# Shaping a minibinder against ubiquitin-conjugating enzyme E2 2

The target is ubiquitin-conjugating enzyme E2 2 from leotiomyceta: MTSAAASLLGRQLKEIQKAKDLPGISCGLVKDNIFEWEVMLMLSDECKYYGGGNWRCLLSFPEDYPHAPPKLTFCDPIPYHPNIYPKTGVLCISILHPSGHDEYGYEDASERWTPIQTPETILLSVVSLMNDPNDSSPANVEAARLWREAQANPKGKEMREWKSRCRALVRQSLGEE

The starting design is a 67-residue minibinder: SKRREERIRKLKEAIEYLEKNPDVSEDEMISMAKDLGISEERFRRIFPGGIPAKFLYFLKSLLRRLE

Folding the sequences together gives this model.
């Protein structure tokens, strides 16, 4: 018997696979497990820093989805990014945070997880975040600092370092030596 | 550089074929992927359901990196 979560995820997966106008998002199952998705994000060249890269992610859903959020983890190469933990690749953004009293007050202005979110809306938010990093509650403090300094002086050495790191990771994501 | 030029040529041929054949089967795409150095296992992981438009987008992005 298929659970309610599995039935919903099945429909949502089919919608992403059928969507011919979704830019560069491809999804499949890890070992036929509907709760574990392998995702390929093929970012447009218009994305300023990580454009042109192919970013593989794992999307892991809880049994009570959509009442609890999934976890999204970037695989190697892990992007150098304020909202991505540098050692694990786990994405840290408010829409993937469960509703909770202790964390609620710190991010009051930010939307937390609600069941209206879908894998498609999550992945589109990730694409947007790769184009426009957020430094206001970083998972990677060093990346957040470099990004903030780079923005403060767009022609300075910090912006050159930021771009250099991003370009190297884009090349790695494409399998280039 | 002859290997790079050959890779570019193969990519352009695959892209042109996919543009002219939007209903290409998954088996054909897997054959094309193998000729490009992409294993069947890797192809199935990345492009489930055999959606040619996703494969085409991937090949175009790879070509842009080589040119």
């Amino acid at each position: 018997m298929t659970s309610a979560a599995a039935s919903l995820l099945g429909r949502q997966l089919k919608e992403i696979q059928k969507a011919k106008d979704l830019p560069g998002i491809s999804c499949g199952l890890v070992k036929d497990n509907i709760f574990e998705w392998e995702v390929m994000l093929m970012l447009s060249d218009e994305c300023k820093y990580y454009g042109g890269g192919n970013w593989r992610c794992l999307l892991s859903f809880p049994e009570d989805y959509p009442h609890a959020p999934p976890k999204l983890t970037f695989c190697d190469p892990i992007p150098y990014h304020p909202n991505i933990y540098p050692k694990t690749g786990v994405l840290c953004i408010s829409i993937l945070h469960p509703s909770g009293h202790d964390e609620y007050g710190y991010e009051d202005a930010s939307e937390r997880w609600t069941p209206i979110q879908t894998p498609e809306t999550i992945l589109l938010s990730v694409v947007s975040l790769m184009n426009d990093p957020n430094d206001s509650s970083p998972a990677n403090v060093e990346a957040a600092r470099l990004w903030r300094e780079a923005q403060a002086n767009p022609k300075g050495k910090e912006m050159r370092e930021w771009k250099s790191r991003c370009r190297a990771l884009v090349r790695q994501s494409l399998g280039e030596e | 550089s002859k290997r790079r030029e050959e890779r570019i040529r193969k990519l352009k041929e695959a892209i042109e074929y996919l543009e002219k054949n939007p209903d290409v089967s998954e088996d054909e795409m897997i054959s094309m992927a193998k000729d490009l150095g992409i294993s069947e296992e890797r192809f199935r992981r990345i492009f489930p359901g055999g959606i040619p438009a996703k494969f085409l987008y991937f090949l175009k992005s790879l070509l842009r990196r080589l040119e």

The site on the target spans a helix end and loop from Gln17 to Gly24, strands that include Ile25, Ser26, Met42 and Asn54, and the C-terminal region around Leu174. All structures and outcomes here are computed, so each verdict reflects a modelled interface and no laboratory measurement. Each candidate carries one edit to the binder and is compared with the best design so far. Initially that is the starting design, which cannot be placed on the target with confidence.

## Helix 3 and the end of helix 4

The I46H candidate is predicted to lose affinity for the target. The edit replaces a branched hydrocarbon in binder helix 3 with a polar imidazole ring. Neither version has a dependable pose, so no contact can account for the difference, and Ile46 stays.

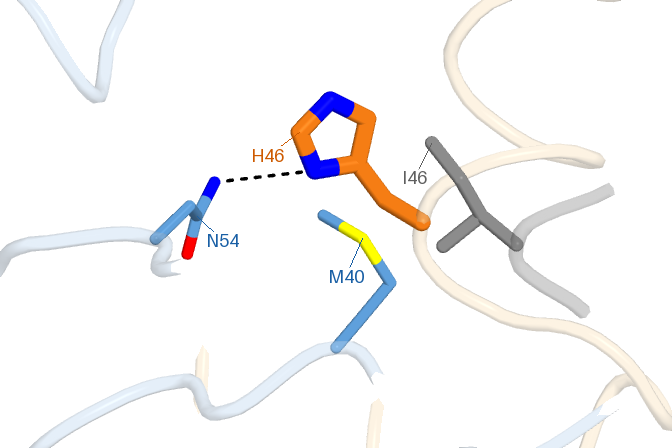
The I46H edit near target Met40 and Asn54, with the old side chain in gray, the new one in orange and target residues in blue. Each close-up shows one of several predicted models, with close polar atoms joined by dashes; the discussion ignores those that don't recur across predictions.

R65N is expected to weaken the complex. Near the end of binder helix 4, a long, positively charged side chain becomes a short, neutral amide. The placement is again uncertain with either residue, which leaves the cause open. Arg65 is retained.

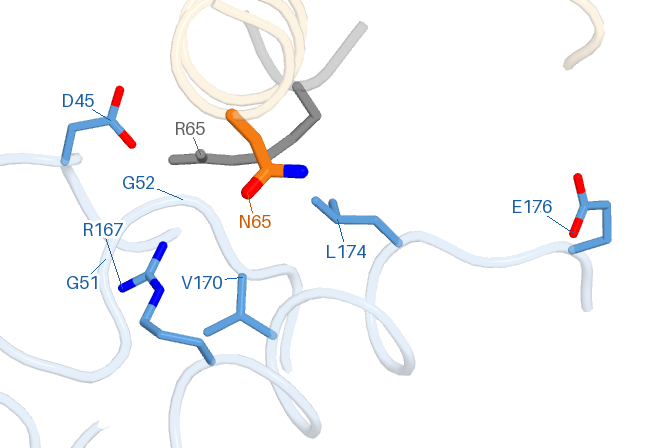
The R65N edit, with target Asp45, Arg167, Leu174 and Glu176.

With I46M, predicted engagement with the target intensifies. The binder now settles into a credible pose, with Met46 lying against the target's Met42. Methionine is nonpolar like isoleucine, but longer, unbranched and more flexible, so it may fit this surface in a way that neither isoleucine nor histidine can. This candidate becomes the best design so far.

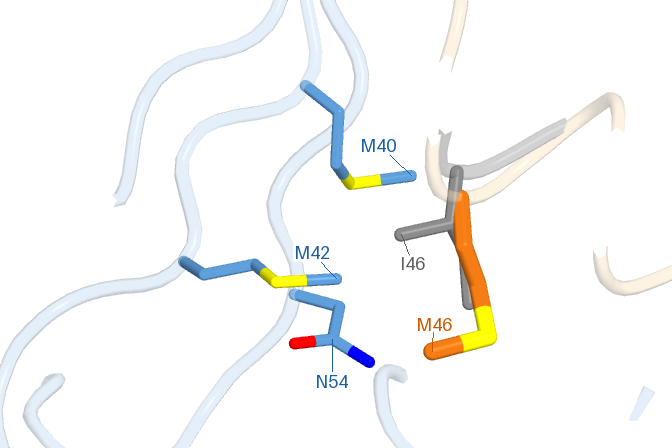
The I46M edit beside target Met40, Met42 and Asn54, with the old binder superposed on the new pose.

## The loop between helices 3 and 4

The F47Y candidate, set against the best design so far, is a far weaker binder in prediction. Phe47, in the binder's loop, also rests on the target's Met42, and with tyrosine the complex no longer has a reliable pose. The only addition is a hydroxyl, which suggests that this spot has no room or no hydrogen-bonding partner for a polar tip. The edit is dropped.

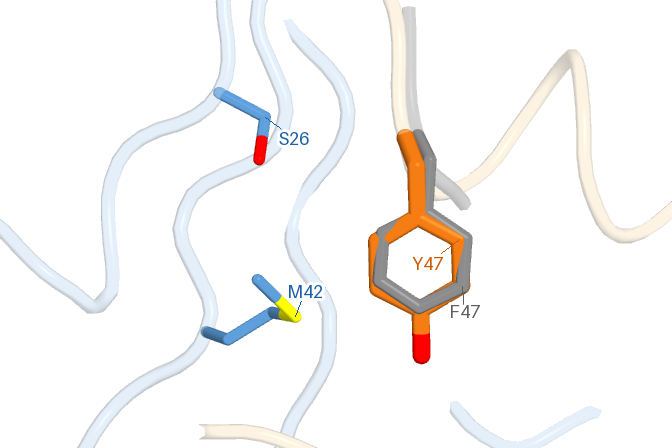
The F47Y edit, with target Ser26 and Met42.

Relative to the same baseline, I51D sharply lowers predicted affinity. Binder Ile51, further along the loop, leans on the target's Gln17, whereas the aspartate version cannot be placed with confidence. Although glutamine ends in a polar amide, its methylene groups offer a surface for nonpolar contact. A short, charged carboxylate probably covers that surface poorly and is costly to shield from water. Ile51 stays.

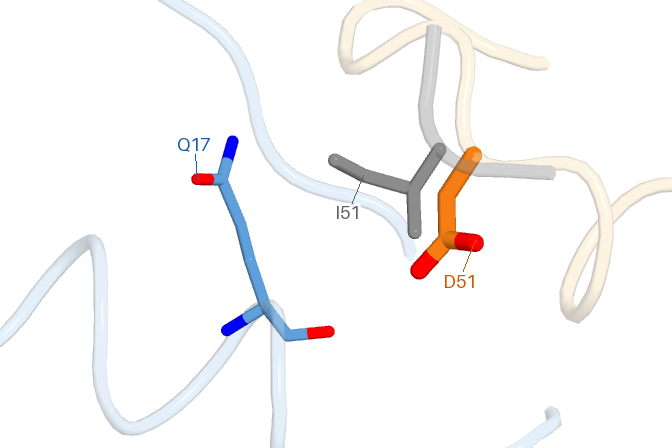
The I51D edit, with target Gln17.

F47E shifts predicted binding very unfavorably. The binder gives up the ring that lies on the target's Met42, and the pose again becomes uncertain. Tyrosine keeps a ring and glutamate does not, but both bring polar oxygen to position 47, so the likeliest common explanation is that this environment needs a nonpolar side chain. Phe47 is kept.

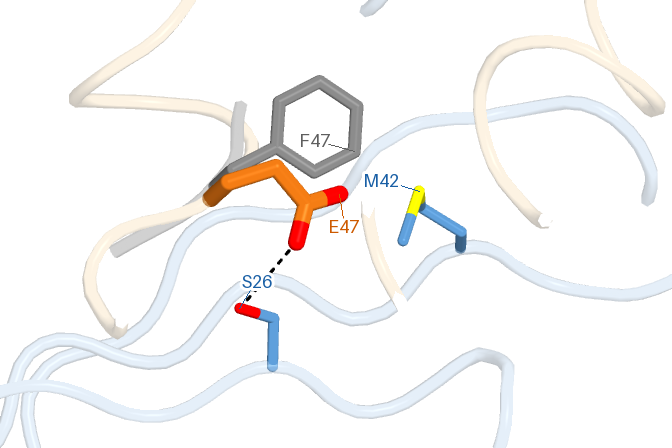
The F47E edit, with target Ser26 and Met42.

## The helices on either side of the loop

The Y57F candidate is predicted to lose affinity. Tyr57, in binder helix 4, lies over the target's Pro23 and Gly24, a flat stretch well suited to an aromatic ring. Phenylalanine preserves the ring, yet no trustworthy pose remains. The hydroxyl therefore appears to matter, although the contacts in this design do not show why. Tyr57 stays.

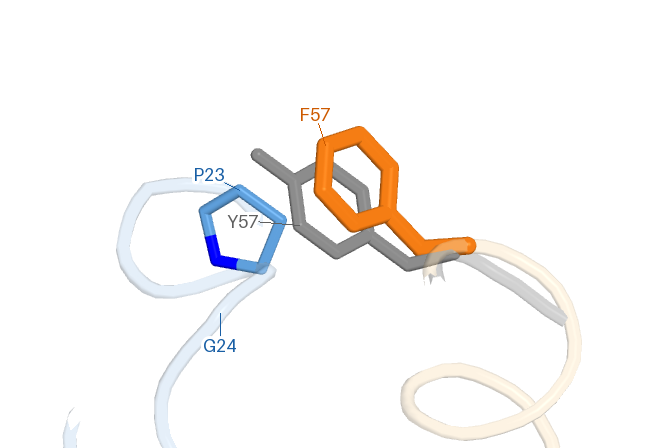
The Y57F edit near target Pro23 and Gly24, with the variant superposed on the earlier design's pose.

R42Q is expected to weaken the complex. Arg42 extends from binder helix 3 to form a hydrogen bond with the backbone of the target's Leu174, and with glutamine the binder's placement becomes doubtful. Glutamine can also donate hydrogen bonds, but it is shorter and uncharged and may be unable to span the gap. The edit is not kept.

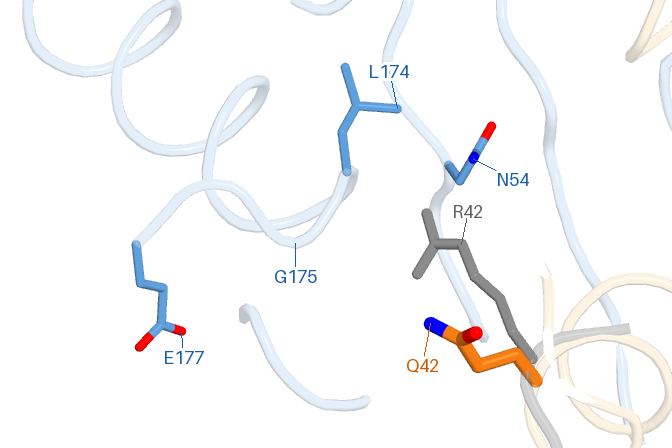
The R42Q edit, with target Asn54, Leu174, Gly175 and Glu177.

With R42H, engagement likely fades in the modelled complex. The hydrogen bond to the target's Leu174 disappears, and His42 finds no lasting partner. Elsewhere, binder Lys54 comes into contact with the target's Pro23, but this does not make up the difference. As with glutamine, insufficient reach is a plausible cause, and Arg42 remains.

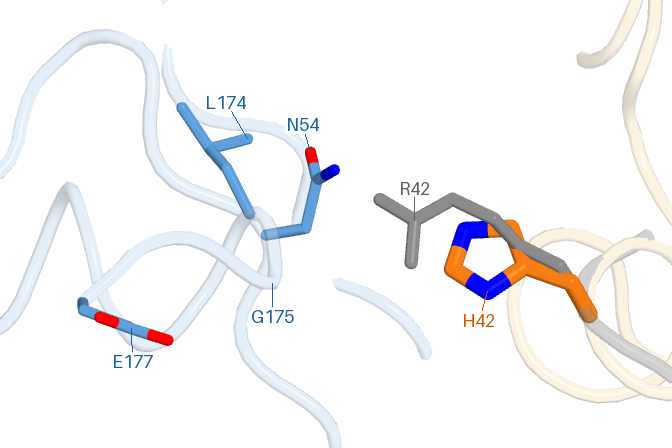
The R42H edit, with target Asn54, Leu174, Gly175 and Glu177.

The K54N candidate is a stronger predicted binder than the best design so far. Lys54, in binder helix 4, hydrogen-bonds to the backbone of the target's Leu22 and Ile25 and rests against Ile25. Asn54 instead bonds to the backbone of target Pro23 and Ile25, and both touches and hydrogen-bonds to target Ser26. A compact amide can donate and accept hydrogen bonds, which probably suits this strand edge better than a flexible lysine that only donates. The edit is carried forward alongside I46M.

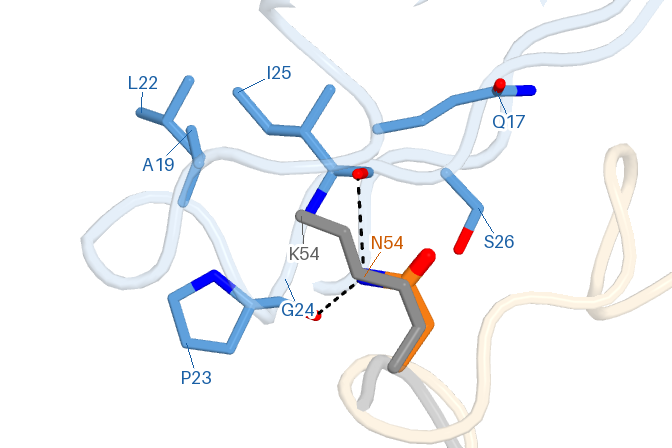
The K54N edit, with target Leu22, Pro23, Ile25 and Ser26.

Against this new baseline, R42V lowers predicted affinity. Valine's side chain cannot form the bond to the target's Leu174 and makes no persistent contact. Binder Arg64 gains a salt bridge with target Asp45, while binder Asn54 loses its bond to the backbone of target Pro23. Glutamine, histidine and valine all lack arginine's length and dependable charge, and either property could be what counts. Arg42 is again retained.

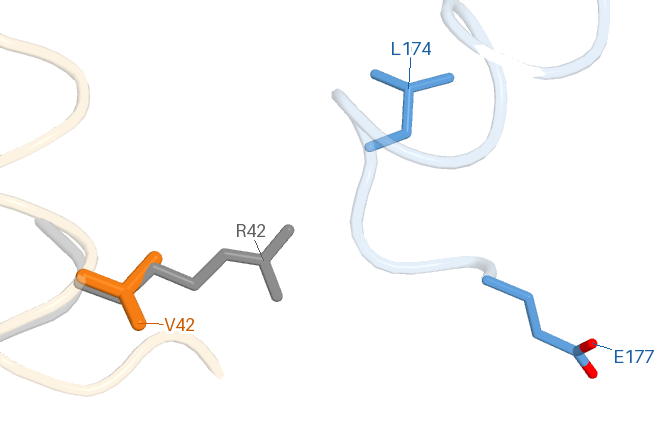
The R42V edit, with target Leu174 and Glu177.

L66A shifts predicted binding unfavorably. Neither leucine nor alanine at this position, at the end of binder helix 4, touches the target consistently. The candidate even gains contacts: binder Arg45 meets target Glu177 and hydrogen-bonds to its backbone, and binder Arg64 forms a salt bridge with target Asp45. These changes do not explain the decline. Leu66 may support the binder's own fold, and it is kept.

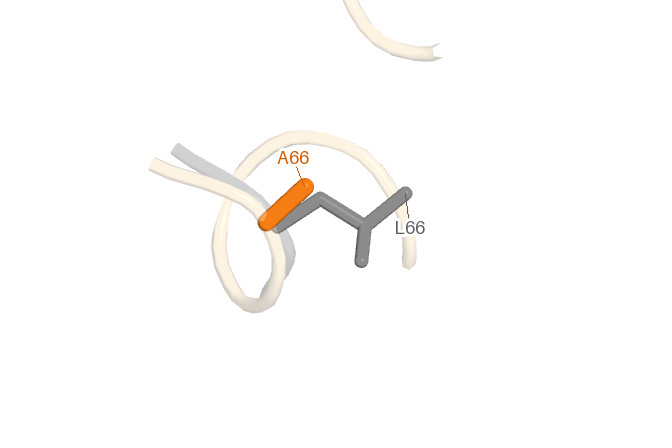
The L66A edit, with no target residue close enough to be drawn.

## The target-facing side of helix 4

The A53H candidate is predicted to gain affinity. Binder Ala53 only grazes the target's Pro23, whereas His53 lies against both Lys20 and Pro23 of the target and hydrogen-bonds to the backbone of its Gln17. The imidazole seems to fill space that a methyl group leaves empty, offering a flat face to the loop and a polar nitrogen to the helix end. The edit joins the best design so far.

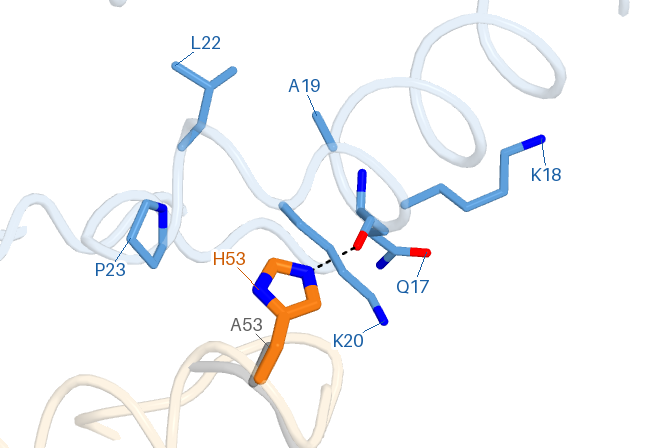
The A53H edit, with target Gln17, Lys20 and Pro23.

Y57E is expected to weaken the complex greatly. Glu57 loses tyrosine's hold on the target's Pro23 and Gly24 and establishes nothing stable in its place. The whole pose moves, separating binder Met46 from target Met42, binder Pro48 from target Val39, and binder Ile51 from target Gln17. Since a ring alone and a polar group alone both fall short, position 57 appears to need tyrosine's combination of the two. The edit is discarded.

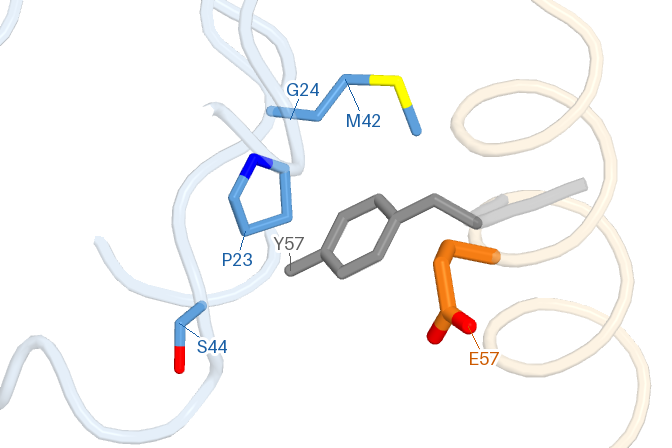
The Y57E edit, with target Pro23, Gly24, Met42 and Ser44.

With S61R, predicted engagement intensifies. Binder Ser61 has no regular contact with the target. Arg61 reaches across to rest on the target's Gly52, hydrogen-bonding to the backbone of Leu43, Gly52 and Gly53 and also to the target's Asn54. Glycines leave the main chain accessible, which probably suits a long side chain tipped with hydrogen-bond donors. Binder Tyr57 also gains contact with target Met42 and a bond to its backbone. The edit is carried forward.

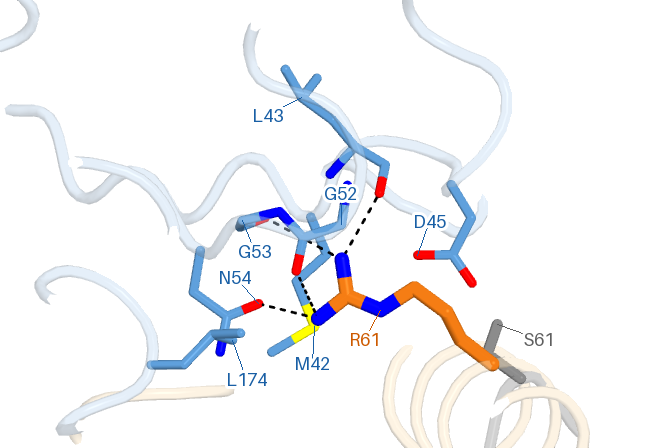
The S61R edit, with target Leu43, Gly52, Gly53 and Asn54.

## Side chains facing target Gln17 and Met42

The I51V candidate is computed to bind about as well as the best design so far. Valine is one carbon smaller than isoleucine and still sits against the target's Gln17. Taken with the aspartate result, this suggests that nonpolar character matters more than exact size at binder position 51. With no clear gain, Ile51 stays.

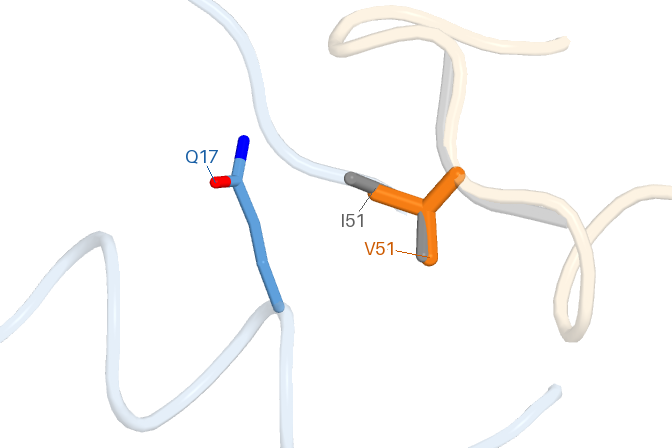
The I51V edit, with target Gln17.

F58Y keeps predicted affinity near baseline. Either ring, projecting from binder helix 4, lies against the target's Met42. The added hydroxyl is tolerated here, unlike at position 47, perhaps because it can point toward solvent. It brings no evident benefit, and Phe58 is retained.

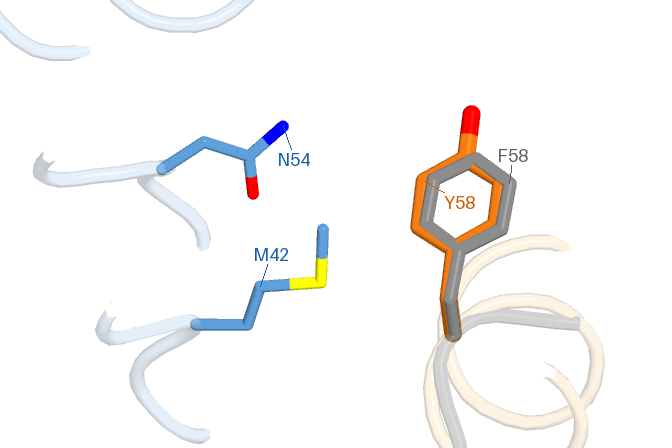
The F58Y edit, with target Met42 and Asn54.

F47I leaves predicted binding roughly where it was. Isoleucine only brushes the target's Ser26 and Met42, and binder Asn54 loses its hydrogen bond to that serine. In possible compensation, binder Met46 gains contact with target Met40 and Asn54, and binder Arg61 with target Met42. Position 47 thus seems to need a nonpolar group more than a ring, although tyrosine and glutamate were tested in an earlier design. Phe47 stays.

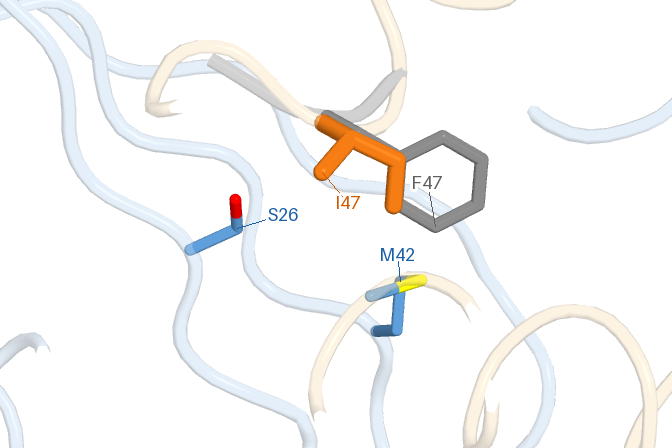
The F47I edit, with target Ser26 and Met42.

## The interface as a whole

The best design overall combines I46M, A53H, K54N and S61R: SKRREERIRKLKEAIEYLEKNPDVSEDEMISMAKDLGISEERFRRMFPGGIPHNFLYFLKRLLRRLE

It has a confidently modelled interface and is predicted to bind far better than the starting design.

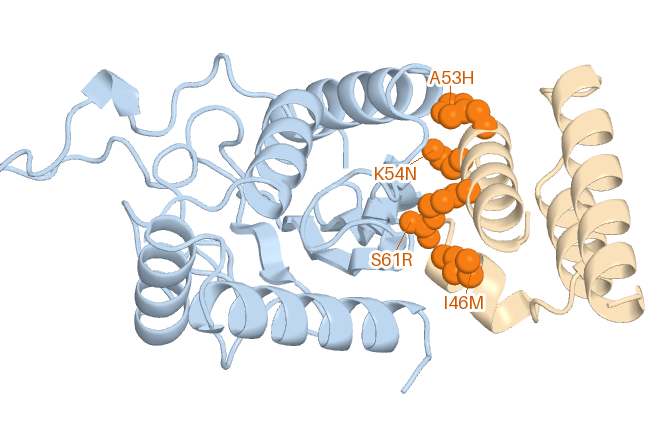
The whole final complex, with the target in pale blue, the binder in pale orange and side chains that differ from the start as orange spheres.

The predictions favor a nonpolar cluster around the target's Met42, supplied by methionine at binder position 46, phenylalanine or isoleucine at 47, and an aromatic ring at 58. Beside it, binder Pro48, which was never varied, lies across target Ser26, Cys27 and Glu38 to Met40, while isoleucine or valine at position 51 covers target Gln17.

Along helix 4, the predictions favor side chains that can hydrogen-bond to the target's backbone. Binder His53 meets the end of the target's helix, Asn54 the strand edge, and Arg61 the glycine-rich segment. Binder Tyr57 covers target Pro23 and Gly24 and bonds to the backbone of target Met42 and Ser44. Arginine is also preferred at binder position 65, where it forms a salt bridge with target Glu176, and at 42, although its earlier bond to target Leu174 is not among the final contacts.

The edits the predictions disfavor most are polar groups at binder position 47 and acids at 51 or 57. They also argue against histidine at 46, removing the hydroxyl of Tyr57, shortening Arg42 or Arg65, and trimming Leu66, even though that leucine has no stable contact with the target.